User: The target is RNA-binding protein HI_1333 from Haemophilus influenzae.

Target sequence: MTTLSTKQKQFLKGLAHHLNPVVMLGGNGLTEGVLAEIENALNHHELIKVKVAGADRETKQLIINAIVRETKAAQVQTIGHILVLYRPSEEAKIQLPRK

Starting minibinder: QQQQQQQSERIKKLAKIIEAVIAAAIASGNESALGKFFAYQAKGFSKEERKEFKKMFKKIFKEEKKKFKKKKQQ

In silico complex, binder last:
Amino acid sequence: MTTLSTKQKQFLKGLAHHLNPVVMLGGNGLTEGVLAEIENALNHHELIKVKVAGADRETKQLIINAIVRETKAAQVQTIGHILVLYRPSEEAKIQLPRK
Amino acid sequence: QQQQQQQSERIKKLAKIIEAVIAAAIASGNESALGKFFAYQAKGFSKEERKEFKKMFKKIFKEEKKKFKKKKQQ
């Protein structure tokens, strides 16, 4: 499970600002296929955006909690329909600040 | 016949997802939101798919509640 300090979250938010969502939950909702896309994107990019559209606030939170639980990624930020996730890969391409 | 078999397999493929959502909801005390999640996830299901999904959802919910209660009892 990935744990981030406040400073590390702020650093990642800055990096994520210009990213576009690479995974989108649509009319089929949360599926194994969507989860596999998220896993692959995390392995490749470490820091990604996922769009969760068409869900009310409570449903969105349940979906987010399930994604975080299954991927063991850190929830960096959630703004509107966009979830920002971070998980270091074996190559550790993103270097986090200390503390 | 064949349509029913394909629908059953489609719903079975959601089992891991449903388990994850229900487990997280129980652990966080957000069980009251599960009905809304059901409606969201079942959007676009046929009448038969919705019946199968509901059956599986109820079964998994019961199982996850048992797991959670055992954890608390120690």

Expert: All structures and binding changes here are computed predictions, not measurements.

User: What does K16→R/A20→L/G44→N do to the binder?

Expert: This variant is predicted to bind better and becomes the current lead. On binder helix 1, K16 only grazes target E32, whereas arginine forms salt bridges with both E32 and E70. The larger L20 keeps alanine's contact with target E70 and also reaches A66 and R69. In a binder loop, N44 adds a hydrogen bond to the target's G27 backbone. Any of these gains could outweigh the contact lost between binder V21 and target A66.

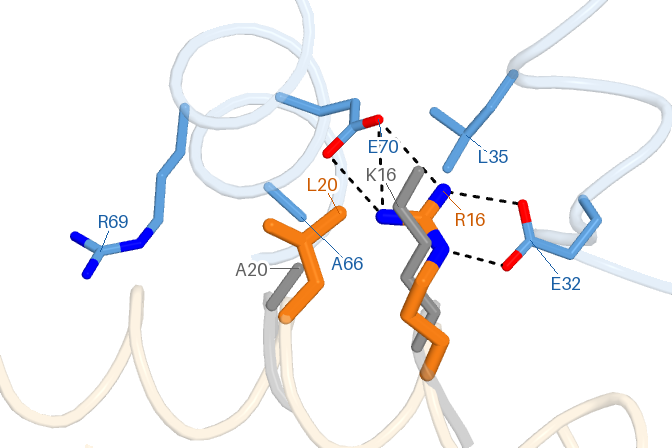
A20→L and K16→R, with old side chains in gray, new ones in orange, and target E32, L35, A66, R69 and E70 in blue. These views use one predicted model apiece and draw its polar contacts as dashes; the discussion ignores those that don't recur across predictions.

User: What about adding I17→P/E19→R/N30→Q/F68→Y?

Expert: The modelled interface improves, making this the current lead. Binder P17 sits against target L30, T31, E32 and L35, just as isoleucine does. On helix 2, the longer Q30 settles onto target L62, while binder R19 and Y68 make no lasting contact. Elsewhere, binder L14 meets target T31, V21 regains target A66, and Y40 hydrogen-bonds to the target's A53 backbone, although L20 leaves target A66 and R69. The benefit may come from a subtle repositioning, with no single mutation clearly responsible.

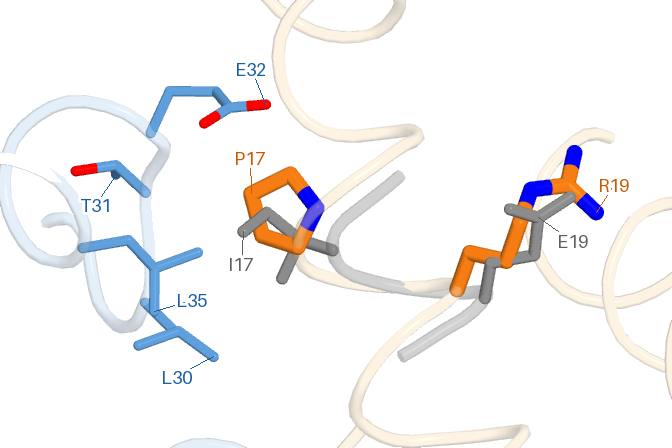
I17→P and E19→R, shown with target L30, T31, E32 and L35.

User: How does R16→E/A25→L/S28→A/A33→K fare?

Expert: It underperforms the current lead in silico by a wide margin. Glutamate at binder position 16 gives up the salt bridges to target E32 and E70, and its negative charge probably suits that acidic patch poorly. Binder F37 also loses target T59 and I63. New salt bridges from binder K33 to target E58 and binder K36 to target D56 apparently cannot compensate.

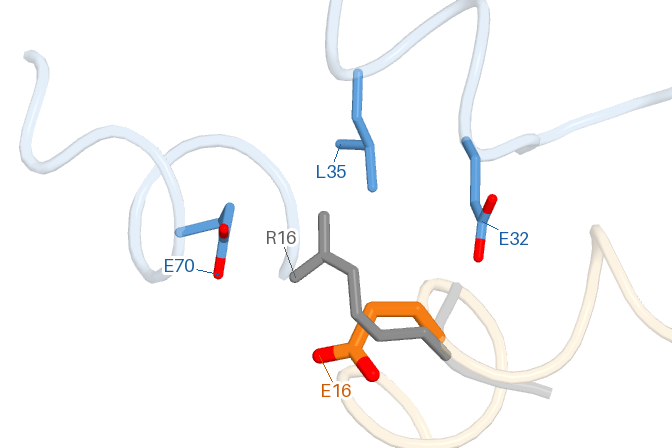
R16→E beside target E32, L35 and E70.

User: And K13→R/L20→I/L34→I/Q41→F?

Expert: This is expected to be a much weaker binder. Binder Q41, on helix 2, hydrogen-bonds to the target backbone at N28 and L30. Phenylalanine rests against L30, but its ring cannot replace those bonds. Binder I20 gains target A66, yet F37 comes away from target T59 and I63. Losing the glutamine amide is a plausible cause, though it is not isolated.

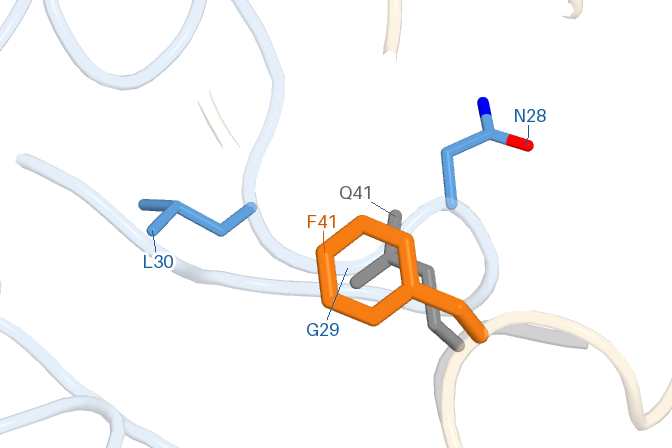
Q41→F beside target N28, G29 and L30.

User: What happens with Q5→S/K13→G/E48→K?

Expert: Predicted binding is about the same, so the current lead stays. Binder positions 5 and 48 have no stable target contact before or after, and position 13 only brushes target E32 as either lysine or glycine. These side chains seem to contribute little to the interface.

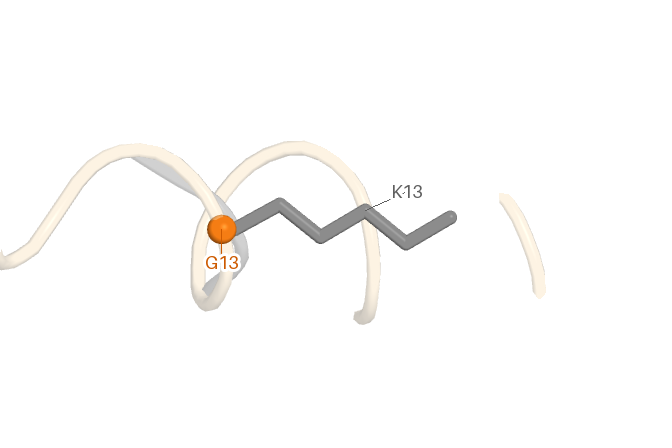
K13→G, with no target residue near enough to be drawn.

User: What comes of L14→Q/A27→M/F37→D?

Expert: The modelled interface deteriorates sharply. Binder F37, on helix 2, covers target T59 and I63, while aspartate reaches only T59. A small charged group is probably a poor substitute for a ring on this largely nonpolar surface. Binder Q41 also loses its bond to target N28. In return, binder Q14 bonds to the target's L30 backbone and M27 lies against target R69, evidently too little to offset the losses.

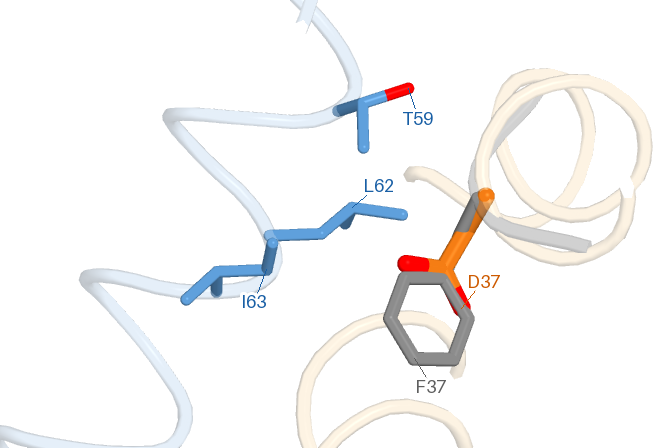
F37→D with target T59, L62 and I63.

User: How about R16→Y/A27→V/K43→W?

Expert: It performs about level with the current lead in silico and is not kept. Binder Y16 replaces the salt bridges with packing against target E32, L35 and E70, plus a hydrogen bond to E70, suggesting that positive charge is optional here. Binder W43 gains a bond to the target's G27 backbone as binder N44 loses its own, possibly an even trade.

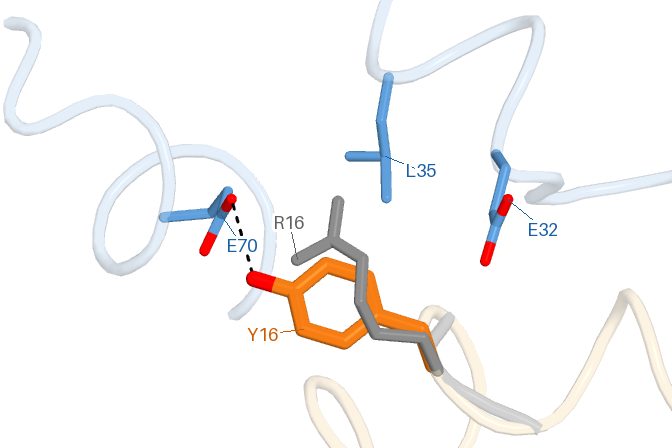
R16→Y with target E32, L35 and E70.

User: What is predicted for R10→Q/P17→K/K43→R/N44→M?

Expert: The variant is predicted to bind far worse. It has no reliable placement on the target, so its contacts cannot explain the result. In the current lead, binder P17 lies against a patch that includes target L30 and L35, where a long, charged lysine might fit badly, but that is conjecture.

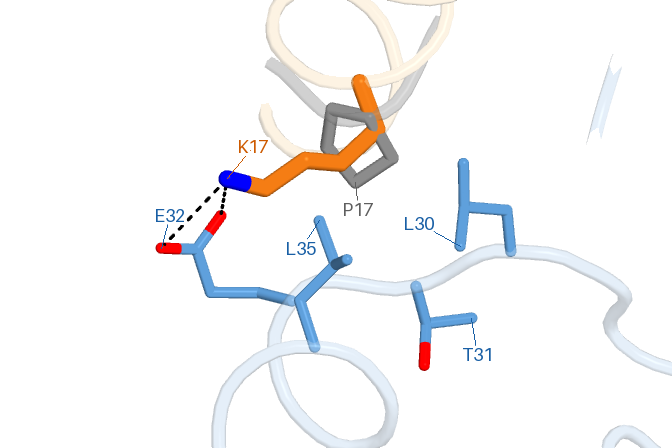
P17→K with target L30, T31, E32 and L35.

User: And L20→G/K36→L/Q41→M/K43→R?

Expert: A much weaker binder is expected. Without a side chain, binder G20 hardly reaches target E70. Binder L36 touches target D56 but cannot form lysine's salt bridge with target E58. Binder M41 stays against target G29 while giving up the backbone bonds to N28 and L30. Binder R43 adds bonds to the target backbone at G26 and G27, but the combined losses seem to dominate.

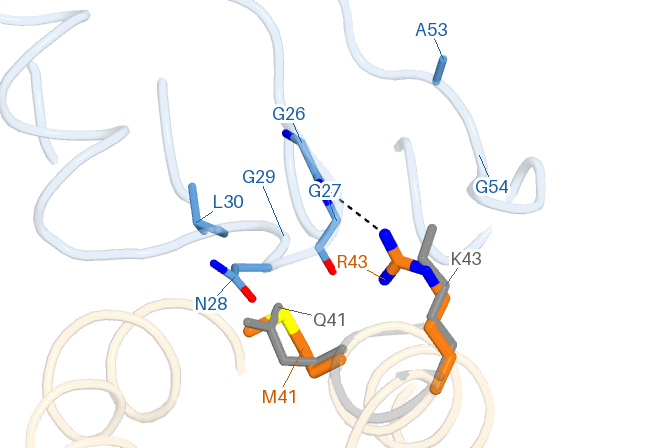
Q41→M and K43→R with target G26, G27, N28, G29, L30, A53 and G54.

User: What does R16→K/P17→L/F37→L do?

Expert: The modelled interface deteriorates greatly. Binder K16 keeps the positive charge but loses arginine's salt bridges to target E32 and E70. Binder L17 holds three of proline's four contacts, dropping target E32, and L37 rests on target L62 instead of T59 and I63. Binder Q41 also loses its bond to target N28. Preserving charge or nonpolar character seems insufficient when reach and shape change.

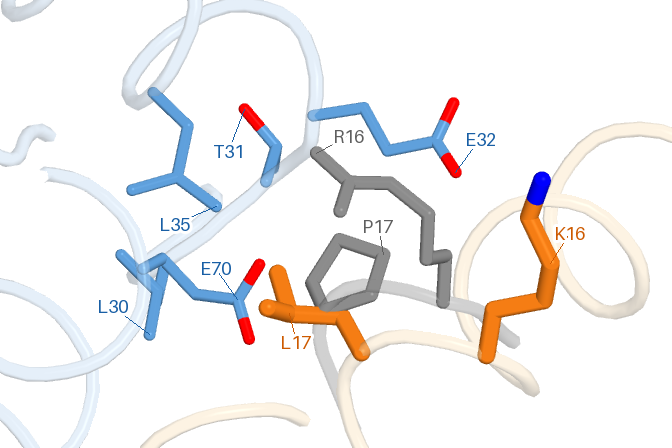
P17→L and R16→K with target L30, T31, E32, L35 and E70.

User: Where does L20→D/V21→I/L34→E land?

Expert: In silico, it underperforms heavily. Binder D20 puts a negative charge near target E70, where leucine offers neutral packing, so repulsion is a likely contributor. Binder I21 adds target L30 and I63 to valine's contacts with L62 and A66, but touching more residues need not mean fitting better. Binder position 34 stays peripheral.

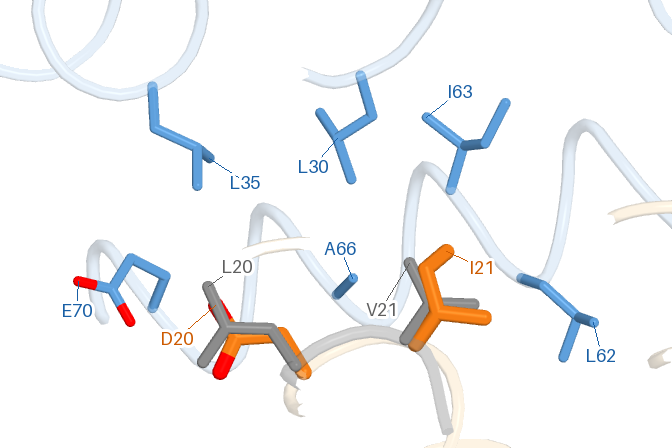
V21→I and L20→D with target L30, L35, L62, I63, A66 and E70.

User: What about P17→L/Q30→Y/K36→D?

Expert: It is predicted to bind much worse. Binder D36 exchanges lysine's salt bridge with target E58 for a probably repulsive approach to target D56. Binder L17 touches the same residues as proline, but its neighbours L14, R16 and V21 each lose packing, perhaps displaced by its bulk. Binder Y30 adds target Q61 without rescuing the variant.

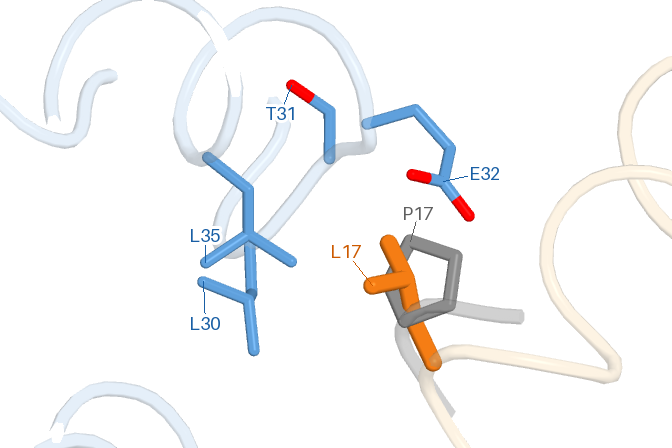
P17→L with target L30, T31, E32 and L35.

User: How does P17→V/K66→E/K69→E compare?

Expert: Expected binding is essentially unchanged, and the current lead stays. Binder V17 keeps target L30, T31 and E32 while losing L35, so another compact nonpolar residue appears acceptable. The charge reversals on binder helix 3 involve positions with no lasting target contact.

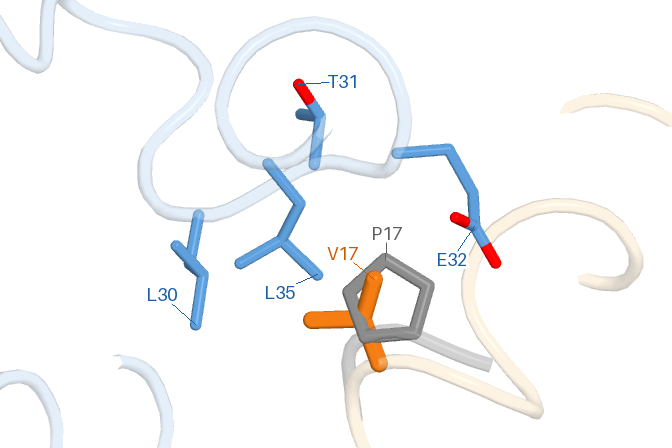
P17→V with target L30, T31, E32 and L35.

User: And P17→V/Q30→L/F38→Y/N44→G?

Expert: This roughly matches the current lead in silico and is not carried forward. Valine behaves as before, binder L30 takes over glutamine's contact with target L62, and binder position 38 stays off the interface. Binder G44 gives up the bond to target G27, which seems dispensable or is offset as binder L20 regains target A66 and R69.

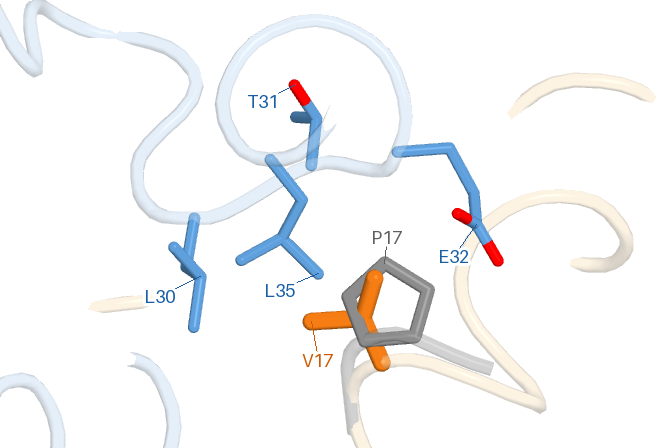
P17→V beside target L30, T31, E32 and L35.

User: What happens with S28→H/Q30→M/Q41→L?

Expert: The variant is expected to be a far weaker binder. Binder H28 settles against target N65 and M30 adds target Q61, but binder L41 merely rests on target N28, without glutamine's hydrogen bonds. Binder F37 also loses target I63. Phenylalanine, methionine and leucine at position 41 all accompany large losses, which points to the amide's bonds, although other mutations are always present.

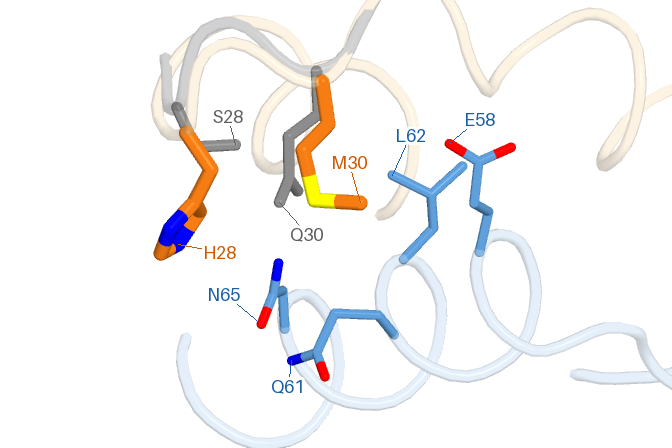
Q30→M and S28→H with target E58, Q61, L62 and N65.

User: How does L14→V/V21→I/Y40→K fare?

Expert: The modelled interface deteriorates severely. Binder Y40, on helix 2, spans target G29, G54, A55, T59 and I63 and bonds to the A53 backbone. Lysine replaces all this with a salt bridge to target D56, probably a poor exchange. The shorter binder V14 also leaves target T31, and F37 loses target T59 and I63. Binder I21 adds target L30 but may share the blame, as both variants carrying it fare badly.

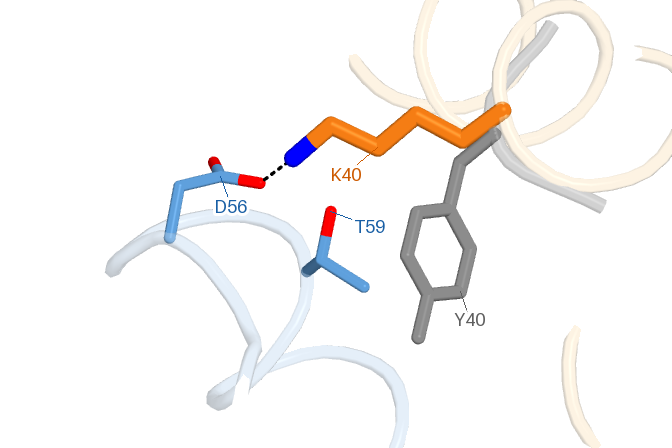
Y40→K with target D56 and T59, the old binder laid onto the new pose.

User: What about K13→L/R16→H/A24→I/Q30→K?

Expert: It is predicted to bind about equally well, so the current lead stays. Binder H16 lacks arginine's salt bridges but keeps contact with target E32 and hydrogen-bonds to E70, much as tyrosine does. Binder I24 extends from target N65 to A66 and R69, possibly balancing the looser contact of binder K30 with target L62 and the lost salt bridge between binder K36 and target E58.

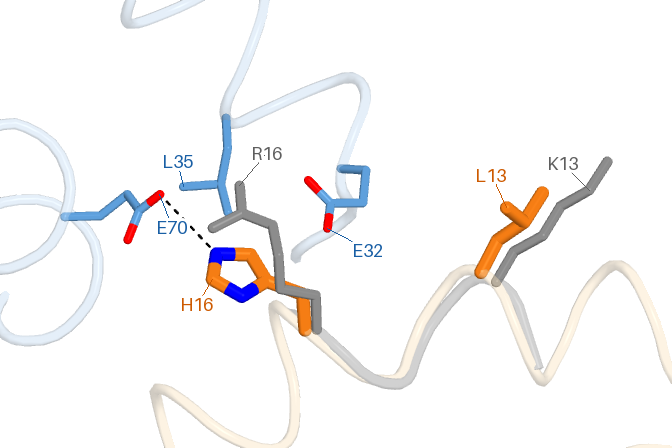
R16→H and K13→L with target E32, L35 and E70.

User: Which design is best overall?

Expert: The best carries K16→R/I17→P/E19→R/A20→L/N30→Q/G44→N/F68→Y, from the first two variants, and is predicted to bind far better than the start, with a confidently modelled interface.

Final sequence: QQQQQQQSERIKKLARPIRLVIAAAIASGQESALGKFFAYQAKNFSKEERKEFKKMFKKIFKEEKKKYKKKKQQ

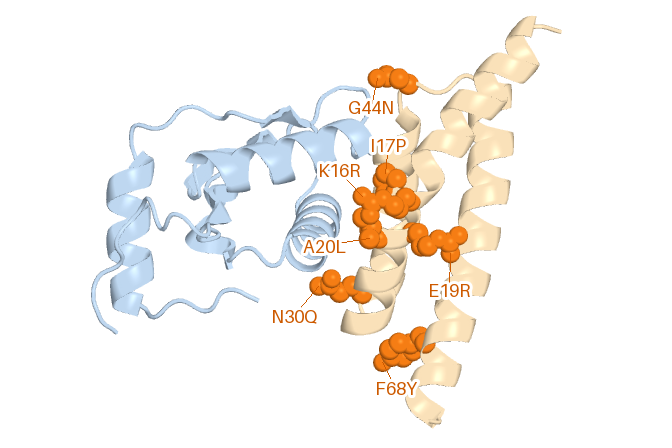
The whole final complex, with the target pale blue, the binder pale orange and side chains that differ from the start as orange spheres.

User: What does this target want from a binder?

Expert: Because mutations come in groups, each preference is an inference. On binder helix 2, the predictions favor aromatic F37 and Y40 over target T59 and I63, glutamine at 41 to bond with the target backbone at N28 and L30, and lysine at 36 near target D56 and E58.

On binder helix 1, they favor compact proline or valine at 17, and leucine at 20 and valine at 21 for packing along the target helix from L62 to E70. Binder position 16 suits a side chain that can bond to target E70, such as arginine, tyrosine or histidine. Position 13 and the sampled helix 3 sites appear tolerant.

The predictions argue against acidic residues at binder positions 16, 20 and 36, which face target carboxylates. They also disfavor leucine or lysine at 17, nonpolar replacements at 41, and losing the ring at 37 or 40.